# Mutating a helical minibinder against a lipocalin-like protein

The starting design is an 85-residue minibinder that lays its first helix across an acidic face of the target, a lipocalin-like domain-containing protein from Bacteroidota.

Target sequence: MKNLKKVSVLAILGVFTLTSMTGCKKYEEGPAVSLKSKKSRVTNEWKIDYAYDLDDAEVITDDFLGETWVFSKDGTFTEKDNGTIDKVGTWEFISDKKIIQISIDGTGSSTDEYTILKLKSKEMWLKDKDEELHLIPAN

Starting binder: PLSAAEAKAERRAARQKAIRELRKLFRQLKRMLREVLERLFARRASGASGKKIKADEELIKILERAIVIVFKALLKVIEADAAEQ

Predicted complex (target, then binder):
Amino acid sequence: MKNLKKVSVLAILGVFTLTSMTGCKKYEEGPAVSLKSKKSRVTNEWKIDYAYDLDDAEVITDDFLGETWVFSKDGTFTEKDNGTIDKVGTWEFISDKKIIQISIDGTGSSTDEYTILKLKSKEMWLKDKDEELHLIPAN
Amino acid sequence: PLSAAEAKAERRAARQKAIRELRKLFRQLKRMLREVLERLFARRASGASGKKIKADEELIKILERAIVIVFKALLKVIEADAAEQ
């Protein structure tokens, strides 16, 4: 009999259902002048008010407890844990400012691409293939 | 200097952060494994080269081992957090 601790890998995959969320809200702004103001709205310190795992169809907001995401005007991205800098990297717009790319520096570096579903002065919704995140100003 | 209560609170906060980070890593590894498995299945169905199929089979083994390691680490931190509370 195979090691029972390893059985869960295949069972975990068996419960995965890739379900795309439809009905994405379009950008609040469209013209090129509006694209310049996008940077100003993204440039802020945000906390995650709601997070959803699309693969497991479950709310995962608690995994982001105490996290804040800082998008700086110079393109620096900082992830803080209860005010303490935890990770540092860069952010930039791609695809005509429809997508925010975040790259974390260091060992185990990562790059994530988030489609902007909503962007207002006090509300930013980001989505990749795996997660949907709703951000509000950290204050 | 930290009081005994403050030191205990710091240890608990550190364990809770580790739990959150390990859960994120565990989900990431599961997603990677699913993507490689889907790619392997598609390659087998389309008659892709044996070299590409072997590469995906090796990557799956690596991801399975990584998932087990992360899961064991998560259990240890959860047990340590529960024992101190």
């Amino acid at each position: 009999m195979k090691n029972l601790k390893k059985v869960s890998v295949l069972a975990i995959l068996g419960v995965f259902t890739l379900t795309s969320m439809t009905g994405c809200k379009k950008y609040e702004e469209g013209p090129a002048v509006s694209l310049k103001s996008k940077k100003s709205r993204v440039t802020n310190e945000w906390k995650i008010d709601y997070a959803y795992d699309l693969d497991d169809a479950e709310v995962i907001t608690d995994d982001f407890l105490g996290e804040t995401w800082v998008f700086s005007k110079d393109g620096t991205f900082t992830e803080k844990d209860n005010g303490t800098i935890d990770k540092v990297g860069t952010w930039e717009f791609i695809s005509d400012k429809k997508i925010i790319q975040i790259s974390i520096d260091g060992t185990g570096s990562s790059t994530d691409e988030y489609t902007i579903l909503k962007l207002k002065s006090k509300e930013m919704w980001l989505k990749d293939k795996d997660e949907e995140l709703h951000l509000i100003p950290a204050n | 200097p930290l009081s005994a209560a403050e030191a205990k609170a710091e240890r608990r906060a550190a364990r809770q952060k580790a739990i959150r980070e390990l859960r994120k890593l565990f989900r990431q590894l599961k997603r990677m494994l699913r993507e490689v498995l889907e790619r392997l299945f598609a390659r087998r169905a389309s008659g892709a080269s044996g070299k590409k199929i072997k590469a995906d089979e090796e990557l799956i083994k690596i991801l399975e081992r990584a998932i087990v390691i992360v899961f064991k680490a998560l259990l240890k931190v959860i047990e340590a957090d529960a024992a101190e509370q």

The binder's Lys17, Arg20, Arg23, Lys24, Arg27, Lys30, Arg31 and Arg34 form salt bridges with target carboxylates, while its Glu21 and Glu35 pair with target Lys87 and Lys129. All structures and effects on binding here are a model's predictions, not measurements. Each step mutates the running best, initially this design.

Step 1. Arg20 to Tyr, Glu21 to Gln, Arg31 to Trp and Arg34 to Asn are together predicted to be strongly deleterious. The variant has no reliable pose, so its contacts are unknown. Every replaced residue made a salt bridge, and losing so much charge pairing is a plausible cause.

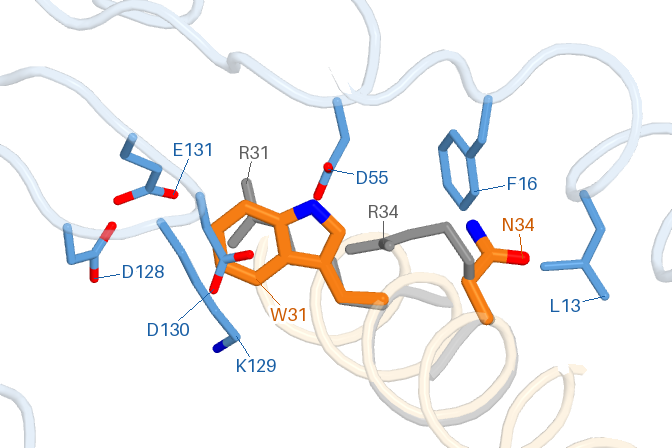
Arg31 to Trp and Arg34 to Asn, overlaid on the earlier pose near target Asp55, Asp130 and Glu131, with old side chains gray, new ones orange and target residues blue. In every panel, a dashed line is a polar contact in that particular model; the text goes by what most predictions agree on, which may be fewer bonds.

Step 2. With Gln28 to Lys, Arg31 to Tyr, Val36 to Thr and Ala42 to Glu, predicted affinity is higher, and this becomes the running best. Lys28 reaches target Asp112, where glutamine had no steady partner. Tyr31 gives up arginine's salt bridges but packs against target Asp53, Asp55, Asp130 and Glu131, hydrogen bonding to Asp53 and Glu131. The pose shifts, and binder Glu38 pairs with target Lys129. Positions 36 and 42 make no lasting contact, so Lys28 and Tyr31 are the likelier contributors, though neither is tested alone.

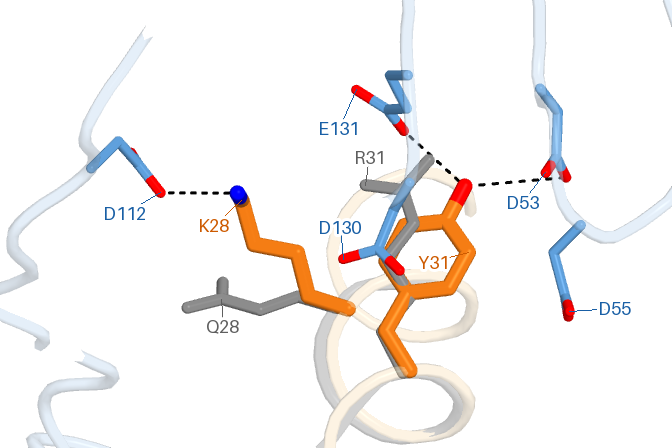
Arg31 to Tyr and Gln28 to Lys near target Asp53, Asp112 and Glu131, with the old binder overlaid on the new pose.

Step 3. Glu35 to Asp with Lys72 to Glu is predicted to be beneficial, and both are carried forward. After the previous shift, Glu35 was hydrogen bonding to target Ser20; the shorter Asp35 forms a salt bridge with target Lys129 as the pose adjusts again. That pairing may explain the gain, although position 72, on the second helix and away from the contacts, also changes.

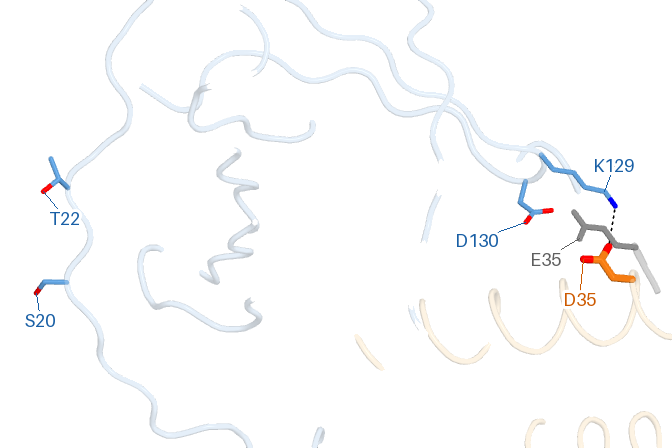
Glu35 to Asp, with target Ser20 and Lys129.

Step 4. Lys24 to Gln and Ala66 to Gly are predicted to weaken binding. Lys24 packed against target Phe64 and bridged to Glu67 and Glu79. Glutamine offers only hydrogen bonds, to target Glu67 and the Asp63 backbone, probably a poor exchange among acids. Binder Glu21 also loses its Lys87 pairing, and glycine may loosen the second helix.

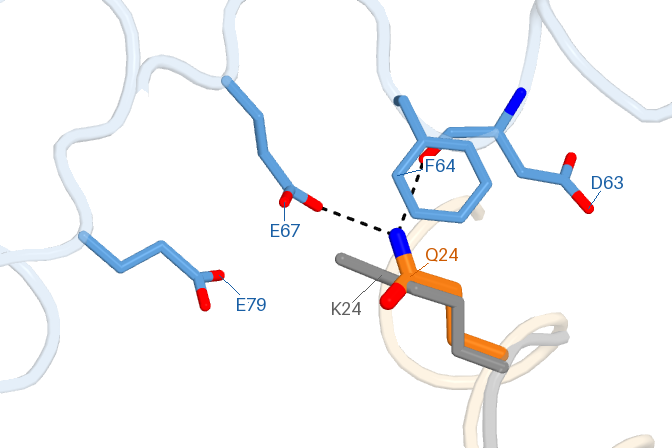
Lys24 to Gln, with target Asp63, Phe64, Glu67 and Glu79.

Step 5. Predicted affinity falls sharply with Arg20 to Val, Leu25 to His, Tyr31 to Asp and Val70 to Asn. No dependable pose emerges. Asp31 would face the target's carboxylates, and valine cannot replace Arg20's salt bridge to target Asp81. The polar replacements at 25 and 70 might also disturb the binder's fold.

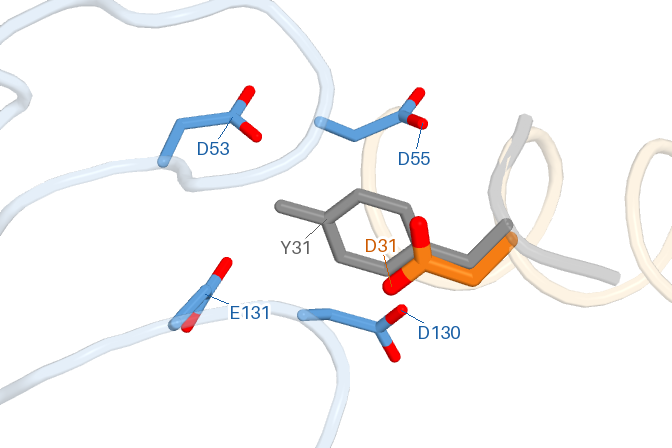
Tyr31 to Asp, overlaid on the earlier pose near target Asp53, Asp55, Asp130 and Glu131.

Step 6. Lys28 to Arg, Leu29 to Arg, Asp35 to Phe and Ala66 to Asp are predicted to weaken binding greatly. Arg28 keeps target Asp112 and adds Asp128, Asp130 and Glu131, but Phe35 loses target Lys129, and Tyr31 loses its hydrogen bonds in the shifted pose. Positions 29 and 66 stay out of contact. Extra salt bridges do not guarantee a better design.

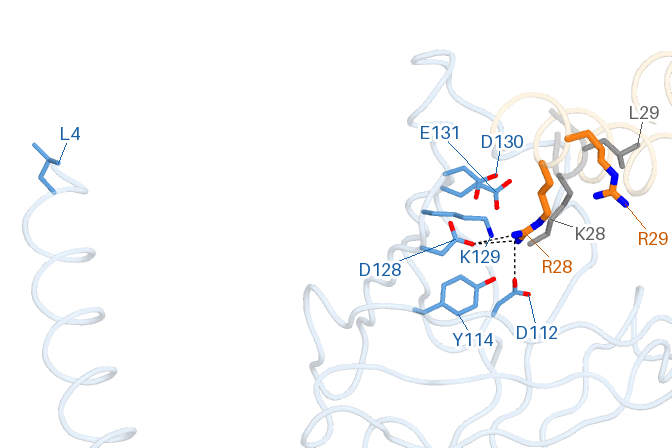
Lys28 to Arg and Leu29 to Arg, with target Asp112, Asp128, Asp130 and Glu131.

Step 7. The combination of Glu21 to Arg, Leu22 to Gln, Arg27 to Lys and Ile62 to Phe is predicted to be highly deleterious. The model cannot place this variant with confidence. Arg27 had packed on target Ile60 while bridging Asp63 and Glu131, which lysine may not reproduce, and Arg21 cannot pair with target Lys87. The cause remains unresolved.

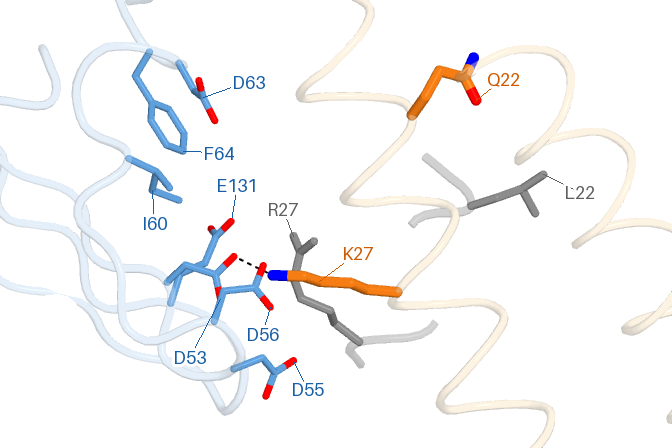
Arg27 to Lys and Leu22 to Gln, with target Ile60, Asp63 and Glu131.

Step 8. Glu21 to Asp and Arg23 to Leu give lower predicted affinity. Asp21 sits clear of target Glu67 and Glu79, but remains near Asp86 and loses the Lys87 salt bridge. Leu23 only grazes target Asp63, which arginine both packed against and paired with. A new bridge from binder Lys30 to target Asp53 apparently does not compensate.

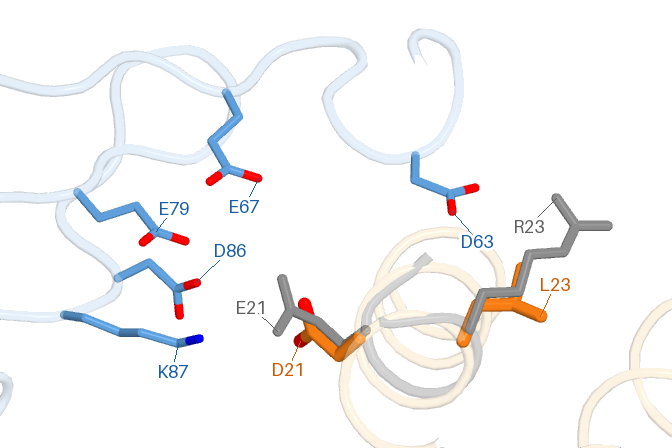
Glu21 to Asp and Arg23 to Leu, with target Asp63, Asp86 and Lys87.

Step 9. Lys17 to Arg, Lys28 to Gln, Tyr31 to Arg and Asp35 to Glu are predicted to weaken binding substantially. Arg17 trades a bridge with target Asp86 for one with Asp81, and the other mutations restore starting residues. Arg31 regains its salt bridges, but Gln28 loses target Asp112, Glu35 lies near the like-charged target Asp130, and binder Glu38 loses Lys129. This supports the earlier gains as a group.

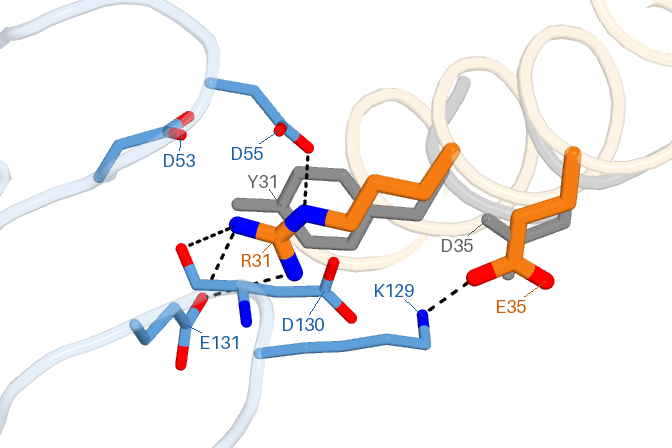
Tyr31 to Arg and Asp35 to Glu, with target Asp53, Asp55, Lys129, Asp130 and Glu131.

Step 10. For Ala18 to Lys, Leu22 to His, Lys30 to Arg and Tyr31 to Lys, predicted affinity is much lower. Arg30 keeps target Asp56, and positions 18 and 22 make no steady contact. Lys31 bridges to target Asp53 and Asp55 but loses Glu131 and much of the ring's packing, suggesting that fit here matters more than charge. Binder Glu21 also parts from target Lys87.

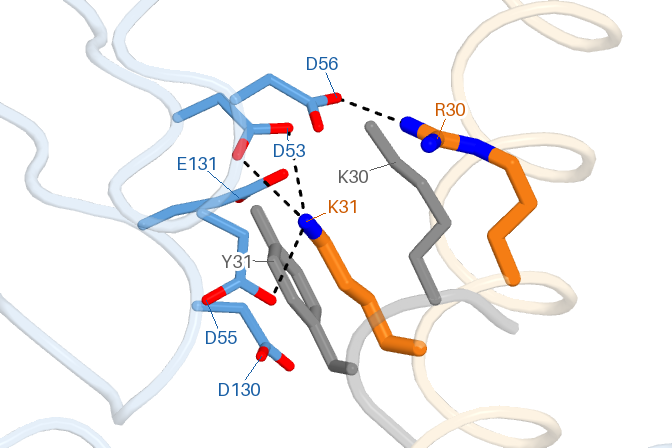
Tyr31 to Lys and Lys30 to Arg, with target Asp53, Asp55, Asp56 and Glu131.

Step 11. Leu22 to Val, Lys28 to Tyr, Arg34 to Glu and Asp35 to Asn are predicted to be severely deleterious. No trustworthy pose is found. Glu34 would put negative charge where arginine paired with target Asp55 and Asp130, while positions 28 and 35 lose the charges that engaged target Asp112 and Lys129.

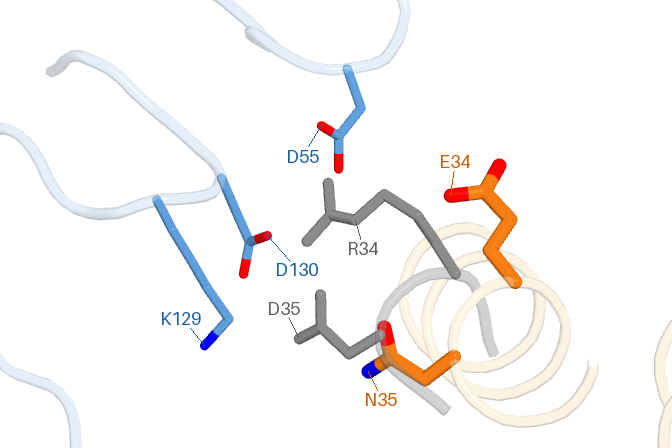
Arg34 to Glu and Asp35 to Asn, with target Asp55, Lys129 and Asp130.

Step 12. Ala18 to Met with Asp35 to Glu lowers predicted affinity. Met18 finds no steady partner and Glu35 retains the bridge to target Lys129, so the contacts do not explain the loss. The result fits a preference for the shorter acid without isolating it.

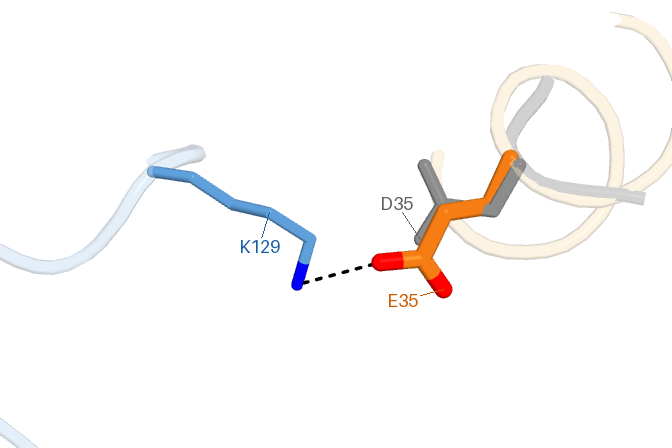
Asp35 to Glu, with target Lys129.

Step 13. Lys30 to Arg and Asp35 to Leu are predicted to weaken binding markedly. Arg30 still pairs with target Asp56, but Leu35 cannot pair with Lys129. The pose shifts, and although binder Arg27 gains target Asp53, Tyr31 loses its hydrogen bonds, as in step 6. Asp35 may therefore help hold the tyrosine in position.

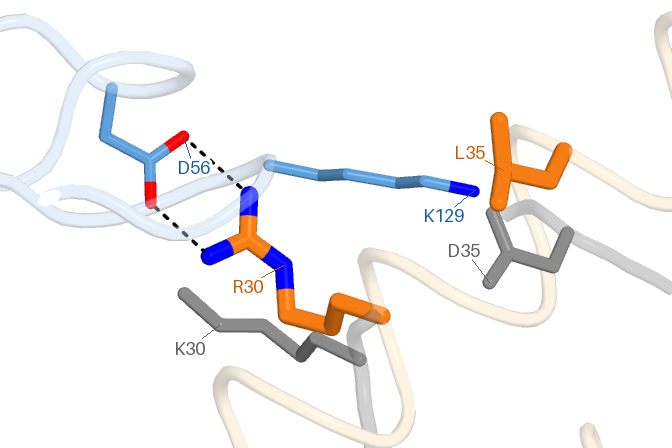
Lys30 to Arg and Asp35 to Leu, with target Asp56 and Lys129.

Step 14. Ala18 to Glu, Arg20 to His, Lys28 to Arg and Ala66 to Arg are predicted to be deleterious. Arg28 preserves the bridge to target Asp112, and positions 18 and 66 remain out of contact. His20 still packs on target Asp63 but swaps a backbone hydrogen bond from Leu65 to Asp62. Shorter and mostly neutral, it loses the Asp81 salt bridge, a likely cost.

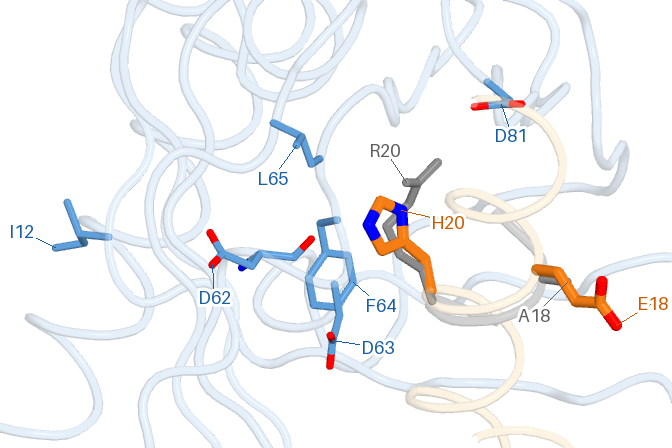
Arg20 to His and Ala18 to Glu, with target Asp62, Asp63, Leu65 and Asp81.

Step 15. Predicted affinity drops with Glu21 to Asn and Arg23 to Ala. Asn21 escapes the neighboring target acids but also gives up Lys87, and Ala23 hardly reaches target Asp63. As in step 8, any relief from repulsion seems outweighed by lost salt bridges.

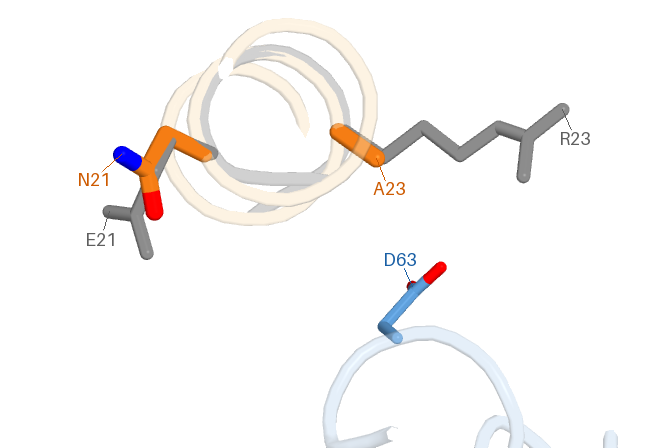
Glu21 to Asn and Arg23 to Ala near target Asp63, with the old binder overlaid on the new pose.

Step 16. Leu22 to Phe, Lys30 to Trp, Asp35 to Tyr and Glu38 to Ile are predicted to be strongly deleterious. Trp30 loses target Asp56, Tyr35 merely brushes target Lys129, and Ile38, like Phe22, has no steady partner. Binder Arg34 also loses target Asp130. Bulky, uncharged side chains appear to be poor substitutes for these charge pairs.

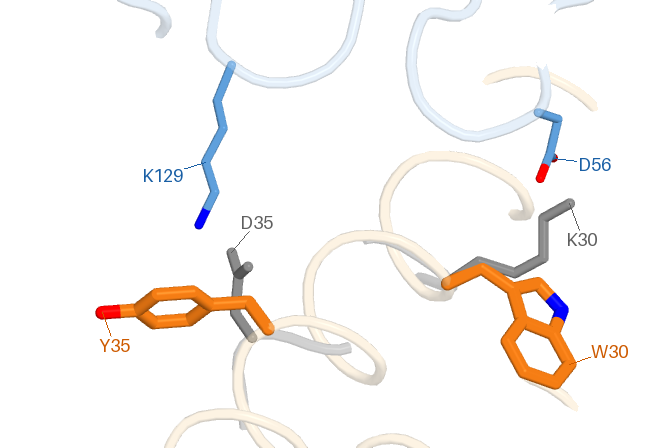
Asp35 to Tyr and Lys30 to Trp, with target Asp56 and Lys129.

The best design overall comes from step 3 and carries Gln28 to Lys, Arg31 to Tyr, Glu35 to Asp, Val36 to Thr, Ala42 to Glu and Lys72 to Glu. Its interface is confidently modelled, and its predicted affinity is far higher than the starting design's.

Final binder: PLSAAEAKAERRAARQKAIRELRKLFRKLKYMLRDTLERLFERRASGASGKKIKADEELIKILERAIVIVFEALLKVIEADAAEQ

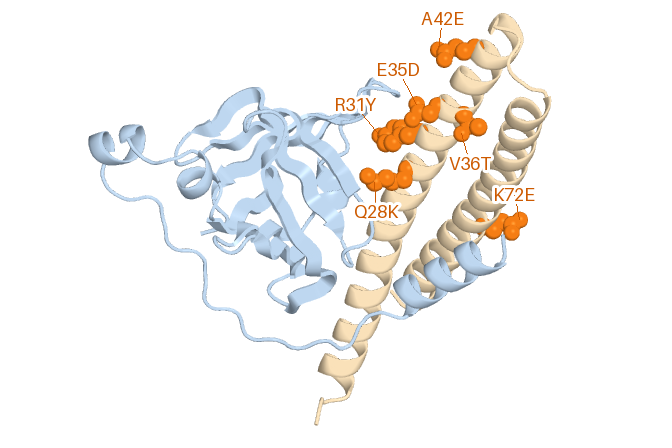
The final complex, with the target pale blue, the binder pale orange and the side chains that differ from the start as orange spheres.

The predictions favor a helix with long, positive side chains facing the target's acids: Lys17 to Asp86, Arg20 to Asp81, Arg23 and Arg27 to Asp63, Lys24 to Glu67 and Glu79, Lys28 to Asp112, Lys30 to Asp56, and Arg34 to Asp55 and Asp130. At binder position 31 they favor tyrosine, which both packs and hydrogen bonds among the carboxylates. The target's lysines call for acids, with binder Glu21 facing Lys87, and Asp35 and Glu38 facing Lys129.

Because mutations always came in groups, these individual preferences are inferences. The predictions argue against shortening or neutralizing the basic side chains, placing acids at 31 or 34, exchanging Tyr31 for a positive residue, or putting a hydrophobic side chain at 35.